# Redesigning an antibody Fv against a bacterial multi-ubiquitin domain-containing protein

Target sequence: MAEQRPESKDGKFTYKVNGTQFDSKSEFLTAREILEMAAKASVIPGKPDEYYLQGDKRRYKDDDKIDLQEDNIFITIPNTPTPVASRNRV

Starting Fv, numbered sequentially along each chain: VH: EVQLVESGGGVVQPGRSLRLSCAASGFTLSSVDMHWVRQAPGRGLEWVAVINYVLGEPHYVDSVKGRFTISRDNSKNTLYLQMNSLRAEDTAVYFCASGDGRMSFIMGYWGQGTLVTVSS VL: DIQMTQSPSSLSASVGDRVTITCRASQSISFILNWYQQKPGKAPNLLIFAADHLASGVPSRFSGSGSGTEFTLTISSLQPEDFAAYYCLQMLDDPRTFGQGTRLEIK

The predicted pose of the binder on its target:
């Protein structure tokens, strides 16, 4: 018990997607649930299944279960090409 | 093709004001975080400000708070930096940079920069 | 503010060398770290985002690694066009902060 992770204050678990903060009453969410909340909040355009969720050294998709006390900072990465490194390739 | 073009730089005296513009093309400016980054002559890069695309919230480095205002005009697809009470240490090339609306923790597209010189 | 410290501040290397540049954060920034290249008189270009994701159009000789407080940019086989300044950037907290830069000279 002494080495258990601390519970979130007020029984809420916070996380961030692309810098926007969200709250959860559960310490566990699936990647799909997180992406759906991000889409609903207009944090991402398009549909959740066009993205995967990048956390700290882990990628999550679909029904992958995420422990918010272990990983609570995420970015969405599109399944399509990454950003251009240089805008001056003319 | 994505382009960002800064303008409005020049030589001004301390205490004066200047407004920089960053015209965006090839994407909708309101769909991404937009940043200002500056570089003093012979020095490294310093992040100055961002305007967040989701809520439109501005954030600033402490040295410019209360003096600089980041804003955008979505009808002109243009980002602004209003710089008031300019000081010599504000002398720098100012770049605008764009995030990617699909990912917020990057600055993937950059303008060419515009030089601001603050001297007596 | 999160201080980012790059090492080394400058270095010279030969074509074909493996080059490693490190970046240390004063507190954890998770994986929210980018690497930029800047050539003289030009705007910076994104090389790496999210610590280890290679940006589109960046040669595969560039790679990134790290999480938390320690991060590394590696150029596996240095080319003449890699002469530039390199900066890390944390984007987790405001103010966003750059490292002081690393100047890379090619012999």
């Amino acid at each position: 018990m002494a080495e258990q992770r601390p519970e979130s204050k007020d029984g809420k678990f916070t996380y961030k997607v692309n810098g926007t903060q969200f709250d959860s009453k559960s310490e566990f969410l699936t990647a799909r649930e997180i992406l759906e909340m991000a889409a609903k909040a207009s944090v991402i355009p398009g549909k959740p299944d066009e993205y995967y969720l990048q956390g700290d050294k882990r990628r999550y998709k679909d029904d992958d279960k995420i422990d918010l006390q272990e990983d609570n900072i995420f970015i969405t990465i599109p399944n399509t090409p990454t950003p251009v490194a240089s805008r001056n390739r003319v | 093709e994505v382009q960002l073009v800064e303008s409005g730089g020049g030589v001004v005296q301390p205490g004066r004001s200047l407004r920089l513009s960053c015209a965006a093309s090839g994407f909708t400016l309101s769909s991404v975080d937009m940043h200002w980054v500056r570089q003093a002559p012979g020095r490294g890069l310093e992040w100055v400000a961002v305007i967040n695309y989701v809520l439109g919230e501005p954030h600033y480095v402490d040295s410019v708070k209360g003096r600089f205002t980041i804003s955008r005009d979505n009808s002109k697809n243009t980002l602004y930096l209003q710089m008031n009470s300019l000081r010599a240490e504000d002398t720098a090339v100012y770049f605008c940079a764009s995030g990617d609306g699909r990912m917020s923790f990057i600055m993937g597209y950059w303008g060419q920069g515009t030089l601001v010189t603050v001297s007596s | 503010d999160i201080q980012m410290t790059q090492s080394p501040s400058s270095l010279s290397a030969s074509v074909g060398d493996r080059v490693t540049i490190t970046c240390r954060a004063s507190q954890s920034i998770s994986f929210i770290l980018n690497w930029y290249q800047q050539k003289p008189g030009k705007a910076p270009n994104l090389l790496i985002f999210a610590a280890d994701h290679l940006a589109s159009g960046v040669p595969s000789r560039f790679s990134g690694s790290g999480s938390g407080t320690e991060f590394t940019l590696t150029i596996s086989s240095l080319q003449p066009e890699d002469f530039a300044a390199y900066y890390c950037l944390q984007m987790l907290d405001d103010p966003r902060t750059f490292g002081q830069g690393t100047r890379l000279e090619i012999k």

All structures and binding changes described here are computational predictions rather than measurements.

## Round 1: VH D100F + VL L54M + VL L92M

The triple swap VH D100F + VL L54M + VL L92M was predicted to weaken binding, so the starting design remained the running best. In CDR-H3, VH Asp100 had only grazed target Pro83, whereas the phenylalanine lay against target Thr82. VL Met92 kept the leucine's contact with target Ile73, and VL position 54 stayed out of the interface. VH Arg102 lost its packing against target Pro78, a possible cost, although new hydrogen bonds appeared too. No single swap could be blamed.

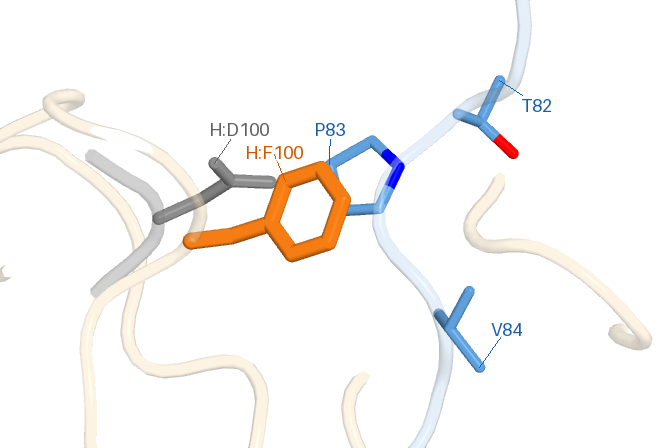
VH D100F beside target Thr82, Pro83 and Val84, with the old side chain gray, the new one orange and the target's residues blue. Dashes in these pictures mark polar contacts in a single prediction; the discussion ignores those that don't recur across predictions.

## Round 2: VH S104D

VH S104D was also predicted to weaken binding and was dropped. The CDR-H3 serine had rested against target Asn18 and hydrogen-bonded to its backbone, but the aspartate made no lasting contact. The hydrogen bond from VH Tyr53 to the backbone of target Val43 disappeared as well. A carboxylate is costly to strip of water, and it probably found nothing here to repay that cost.

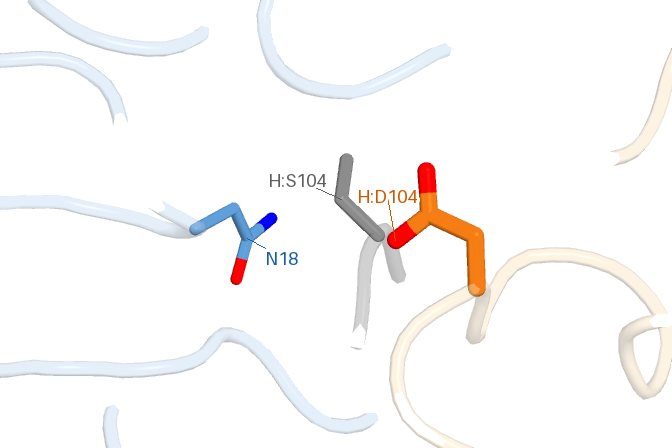
VH S104D near target Asn18.

## Round 3: VL F49T

Weaker binding was predicted for VL F49T, and the phenylalanine stayed. This framework residue had only brushed target Ile77, and the threonine lost even that. So small a contact hardly explained the result; the ring may also have supported the neighboring loops.

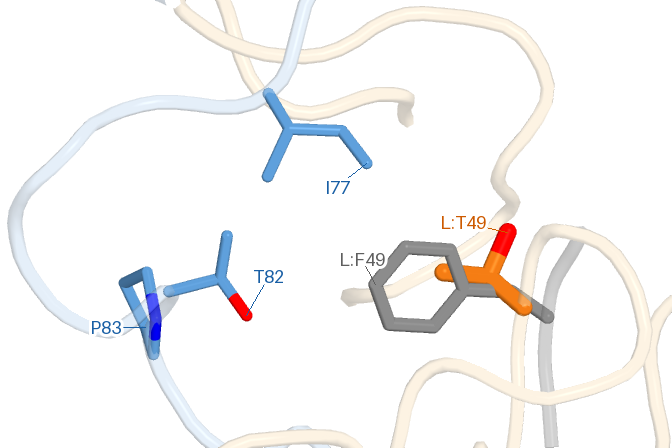
VL F49T with target Ile77, Thr82 and Pro83.

## Round 4: VH I106R + VH G108L + VL A50T

Together, VH I106R + VH G108L + VL A50T were predicted to weaken binding sharply and were discarded. Before the swaps, VH Ile106 had no stable target contact, VH Gly108 lay just within reach of target Val84 and Ala85, and VL Ala50 skimmed target Ile75. The variant could not be placed reliably on the target, leaving no new contacts to inspect. Each replacement added bulk, so crowding in or around CDR-H3 was one possible cause.

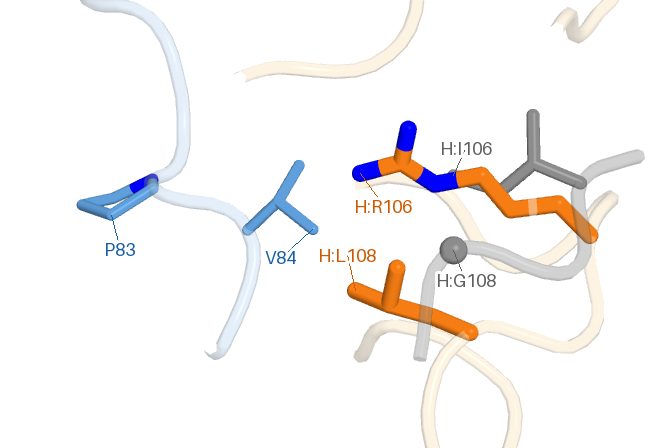
VH G108L and VH I106R with target Pro83 and Val84.

## Round 5: VL D94H

VL D94H was predicted to strengthen binding and became the running best. Neither residue at this CDR-L3 position made a persistent contact with the target, and several contacts elsewhere lapsed, including the hydrogen bond from VH Tyr53 to target Val43. The contacts therefore did not explain the gain. Removing a negative charge may have helped indirectly, through electrostatics or the shape of the loop.

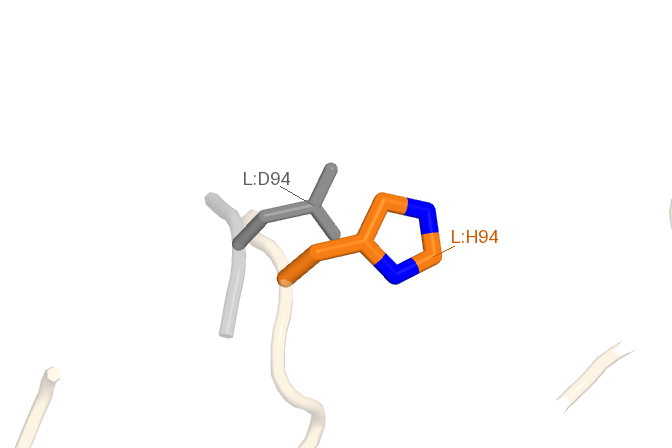
VL D94H, with no target residue close enough to be drawn.

## Round 6: VH S98K + VH R102L + VH M103A

Against the new running best, VH S98K + VH R102L + VH M103A was predicted to weaken binding and was set aside. VH Leu102 kept the arginine's contact with target Pro78, added target Pro45 and Tyr51, and formed a backbone hydrogen bond to target Thr76. VH Ala103, however, gave up the methionine's packing against that same Pro78, while VH position 98 remained uninvolved. The Fv also moved, and VL His53 lost its hydrogen bonds to target Tyr52 and Arg59. These losses may have outweighed the leucine's broader reach.

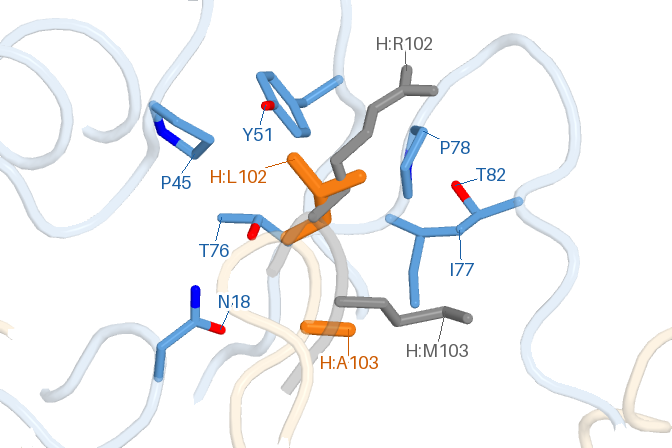
VH R102L and VH M103A among target Asn18, Pro45, Tyr51, Thr76 and Pro78.

## Round 7: VH Y53D

VH Y53D left predicted binding about the same and was not carried forward. In the running best, this CDR-H2 tyrosine only skirted target Ser42 and Val43, and the aspartate made no stable contact. The ring apparently contributed little in this arrangement.

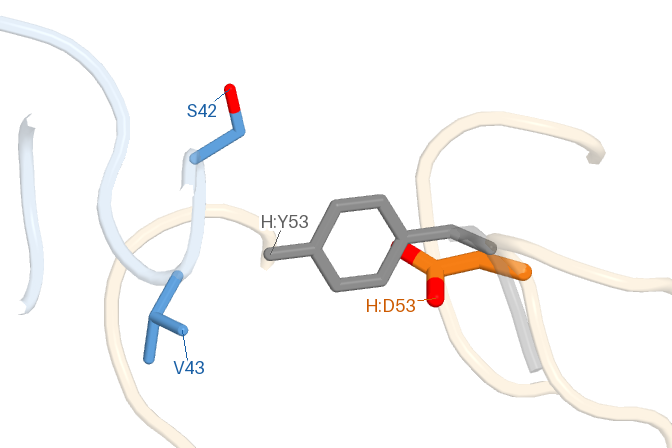
VH Y53D near target Ser42 and Val43.

## Round 8: VH S98R + VH I106F + VL F31W

The combination VH S98R + VH I106F + VL F31W was predicted to weaken binding severely, and the running best stood. VL Phe31, in CDR-L1, had nestled against target Gln54, Gly55 and Asp56 and the stretch from Ile73 to Ile75. VH Ile106 had touched target Val84, while VH Ser98 had no regular partner. No trustworthy complex emerged for the variant. The larger rings might not have fitted, but the effects of the three swaps could not be separated.

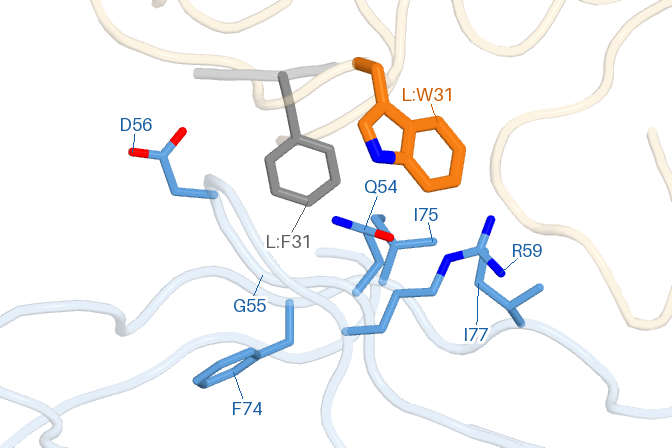
VL F31W with target Gln54, Gly55, Asp56, Phe74 and Ile75.

## Round 9: VL F31T

On its own, VL F31T was predicted to weaken binding and was not kept. The threonine hydrogen-bonded to target Gln54 but abandoned the phenylalanine's broad packing, including that against target Ile73, Phe74 and Ile75. VH Ser104 and VH Phe105 also came away from target Asn18. A small polar side chain seemed a poor substitute for a flat ring covering this partly hydrophobic patch.

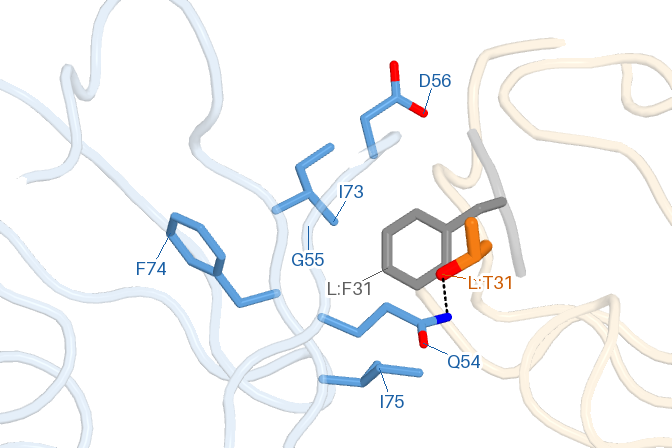
VL F31T facing target Gln54 to Asp56 and Ile73 to Ile75.

## Round 10: VL F31P

Proline at the same position, VL F31P, was likewise predicted to weaken binding, so the phenylalanine remained. It retained contact with target Gln54, Gly55, Ile73 and Ile75 but missed Asp56 and Phe74. The Fv settled differently, gaining a salt bridge from VL Asp93 to target Lys16 while losing the hydrogen bonds from VL His53 to target Gln54 and from VL Ser67 to target Asp56. Nonpolar character alone was apparently insufficient without the ring's size and shape.

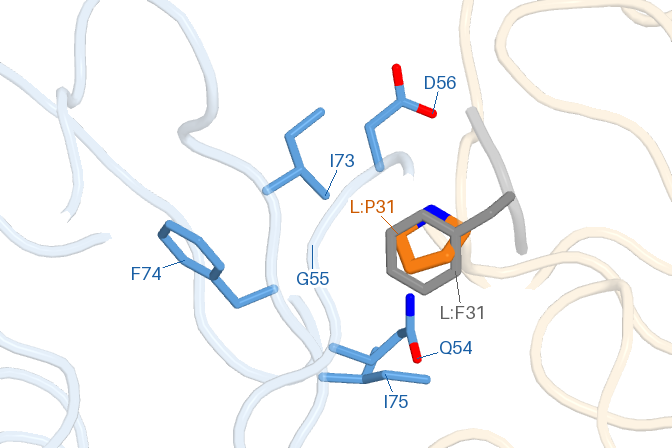
VL F31P facing target Gln54 to Asp56 and Ile73 to Ile75.

## Round 11: VH G108A

Predicted binding was essentially unchanged by VH G108A, and the glycine was retained. Both residues made only glancing contact with target Val84, although VH Asp100 and VH Ile106 lost their packing against it in the variant. A methyl group seemed to be tolerated here without offering anything useful.

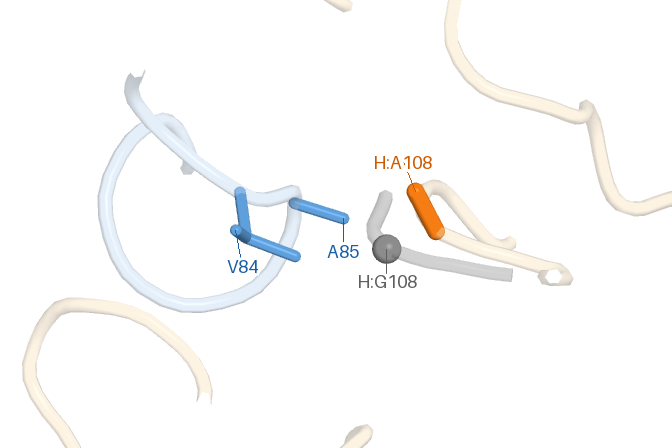
VH G108A beside target Val84 and Ala85.

## Round 12: VH S104L + VL I32M + VL H53L

VH S104L + VL I32M + VL H53L was predicted to strengthen binding, and all three swaps entered the running best. VH Leu104 kept the serine's contact with target Asn18 and extended to target Pro45. VL Met32 lay firmly against target Ile75, which the isoleucine had only grazed. In CDR-L2, VL Leu53 still touched target Gln54 but surrendered the histidine's packing with Ile77 and its hydrogen bonds to Tyr52, Gln54 and Arg59. Elsewhere, VH Asp100 gained a hydrogen bond to the backbone of target Val84. Better nonpolar packing plausibly outweighed the lost polar contacts, though the credit belonged to the set.

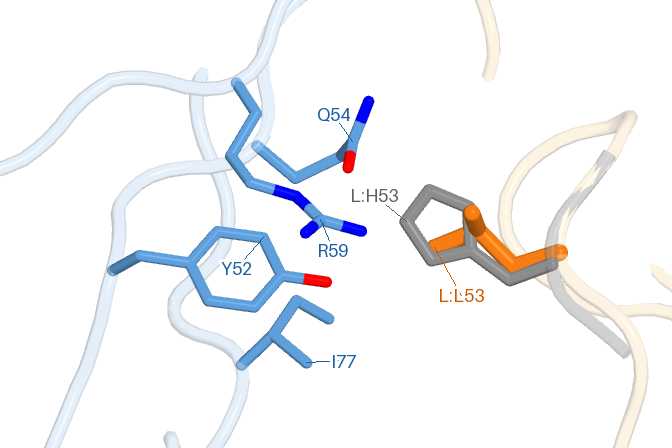
VL H53L with target Tyr52, Gln54, Arg59 and Ile77.

## Round 13: VH G101Y + VH Y109R + VL F31H

A large loss of binding was predicted for VH G101Y + VH Y109R + VL F31H, and none of the swaps was kept. VH Tyr101 pressed against target Pro45, which the glycine had scarcely reached. VH Arg109 lost the tyrosine's contact with target Val84 and merely brushed Ser86. VL His31 held target Gln54 and Asp56 but released Gly55 and the stretch from Ile73 to Ile75. As the Fv repositioned, VH Asp100 lost its hydrogen bonds to target Thr82 and Val84, and VH Arg102 its salt bridge to target Glu50. The damage probably came from disturbing both the CDR-L1 and CDR-H3 footholds.

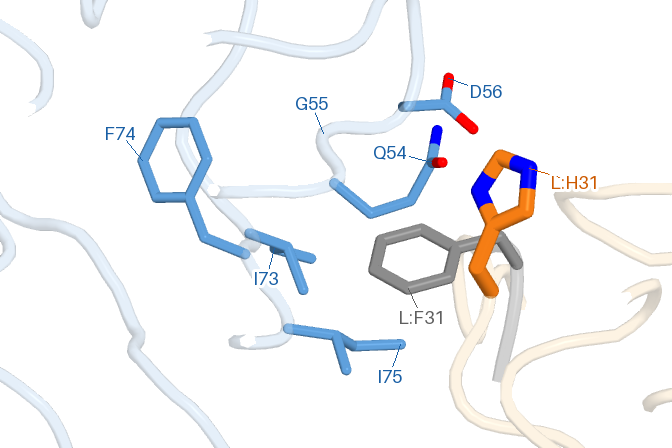
VL F31H facing target Gln54 to Asp56 and Ile73 to Ile75.

## Round 14: VL S30W + VL F31L + VL A55R

VL S30W + VL F31L + VL A55R was predicted to weaken binding greatly and was rejected. VL Ser30 had been marginally in touch with target Asp56 and Ile73, VL Phe31 had filled its usual patch, and VL Ala55 had no consistent contact. The modelled complex was too uncertain to interpret. Losing the phenylalanine was a reasonable suspect given the earlier rounds, but the tryptophan or arginine could also have contributed.

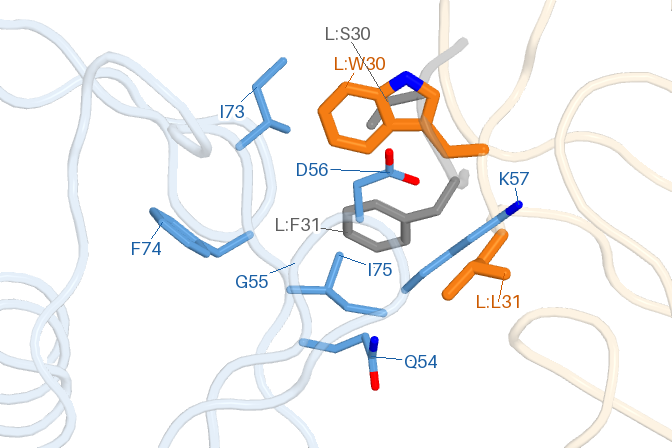
VL F31L and VL S30W with target Gln54 to Lys57 and Ile73 to Ile75.

## Round 15: VL S30K

The single swap VL S30K was predicted to strengthen binding and gave a new running best. The lysine lay along target Asp56 and Ile73, both of which the serine had hardly reached. Its long aliphatic stem could cover the isoleucine, and its charge may have suited the aspartate, although no salt bridge was seen. The Fv also shifted: VH Tyr53 now hydrogen-bonded to target Asn18 and the backbone of Val43, while VH Leu104 left that asparagine. Part of the gain may thus have arisen far from the swap.

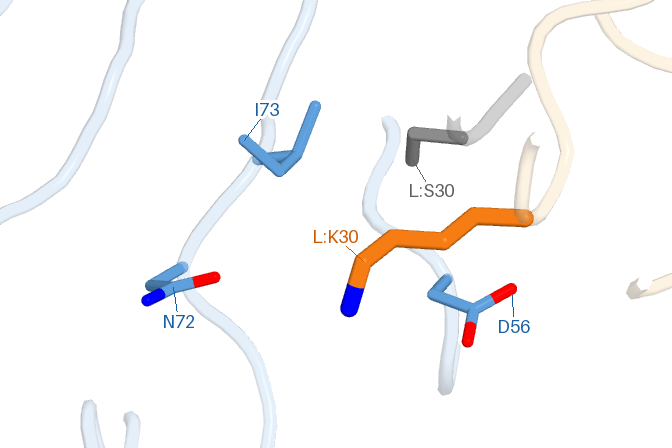
VL S30K with target Asp56, Asn72 and Ile73.

## Round 16: VH F105Y

VH F105Y made no appreciable difference to predicted binding and was not adopted. Both rings sat against target Asn18, Gly19 and Ile75, and the added hydroxyl found no hydrogen-bond partner on the target. VH Asp100 lost its hydrogen bond to target Thr82 with little apparent cost. The shared aromatic ring seemed to be what mattered.

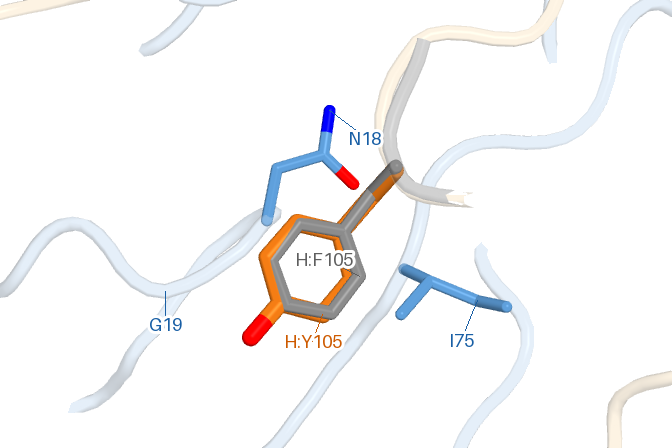
VH F105Y against target Asn18, Gly19 and Ile75.

## Round 17: VH G101W + VH F105I + VL L53F

VH G101W + VH F105I + VL L53F was predicted to weaken binding, leaving the running best unchanged. VH Trp101 made fuller contact with target Pro45 than the glycine had, and VL Phe53 settled against target Gln54 and Ile77, which the leucine by then only skimmed. VH Ile105, however, kept just Asn18 of the target, losing Gly19 and Ile75, and VH Tyr53 lost its hydrogen bond to that asparagine. Removing the ring at VH position 105 was a plausible cause, though it was not tested alone.

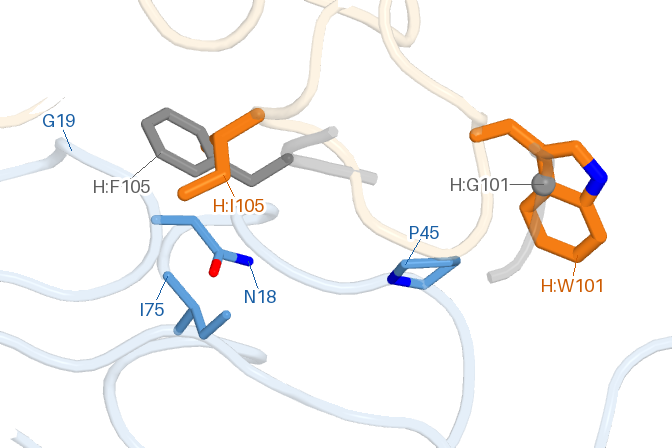
VH F105I and VH G101W with target Asn18, Gly19, Pro45 and Ile75.

## The final design and what the predictions favor

The best design overall came from round 15 and carried VH S104L + VL S30K + VL I32M + VL H53L + VL D94H. It was predicted to bind far more strongly than the starting Fv, with a confidently modelled interface.

Final sequences: VH: EVQLVESGGGVVQPGRSLRLSCAASGFTLSSVDMHWVRQAPGRGLEWVAVINYVLGEPHYVDSVKGRFTISRDNSKNTLYLQMNSLRAEDTAVYFCASGDGRMLFIMGYWGQGTLVTVSS VL: DIQMTQSPSSLSASVGDRVTITCRASQSIKFMLNWYQQKPGKAPNLLIFAADLLASGVPSRFSGSGSGTEFTLTISSLQPEDFAAYYCLQMLDHPRTFGQGTRLEIK

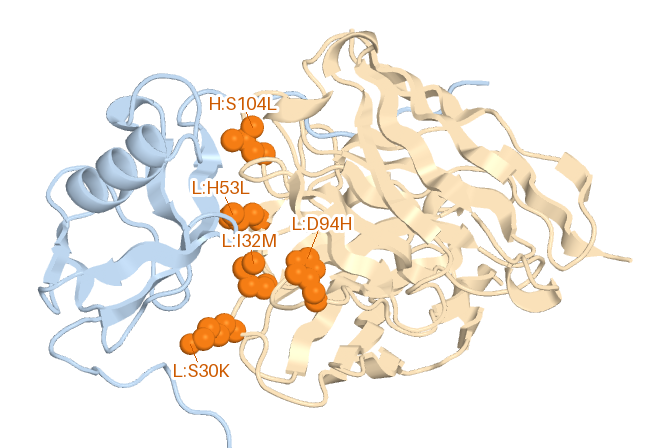
The final complex, with the target pale blue, the Fv pale orange and the side chains that differ from the start shown as orange spheres.

The predictions favored nonpolar coverage of the target surface around Ile73 and Ile75. The clearest preference was for VL Phe31, spanning this surface and target Gln54 to Asp56. Threonine and proline each did worse alone, as did every combination containing tryptophan, histidine or leucine there. Next to it, the long, positive VL Lys30 was favored over serine, while VL Met32 and VL Leu92 added cover over target Ile75 and Ile73, respectively.

In CDR-H3, the predictions favored an aromatic ring at VH 105, either phenylalanine or tyrosine, against target Asn18, Gly19 and Ile75. VH Leu104 met target Ile44 and Pro45, though it had arrived as part of a set, with VL Met32 and VL Leu53. VH Arg102 and Met103 covered target Pro78, and VH Asp100, Gly108 and Tyr109 held the target's tail between Thr82 and Arg87; their individual importance was less clear.

The changes to avoid were aspartate at VH 104, threonine at VL 49 and replacement of VL Phe31. Added bulk at VH 101 or 106, or more than a methyl at VH 108, was also suspect, although tested only in combinations. Away from the contacts, the predictions preferred histidine to aspartate at VL 94, for reasons the interface did not reveal.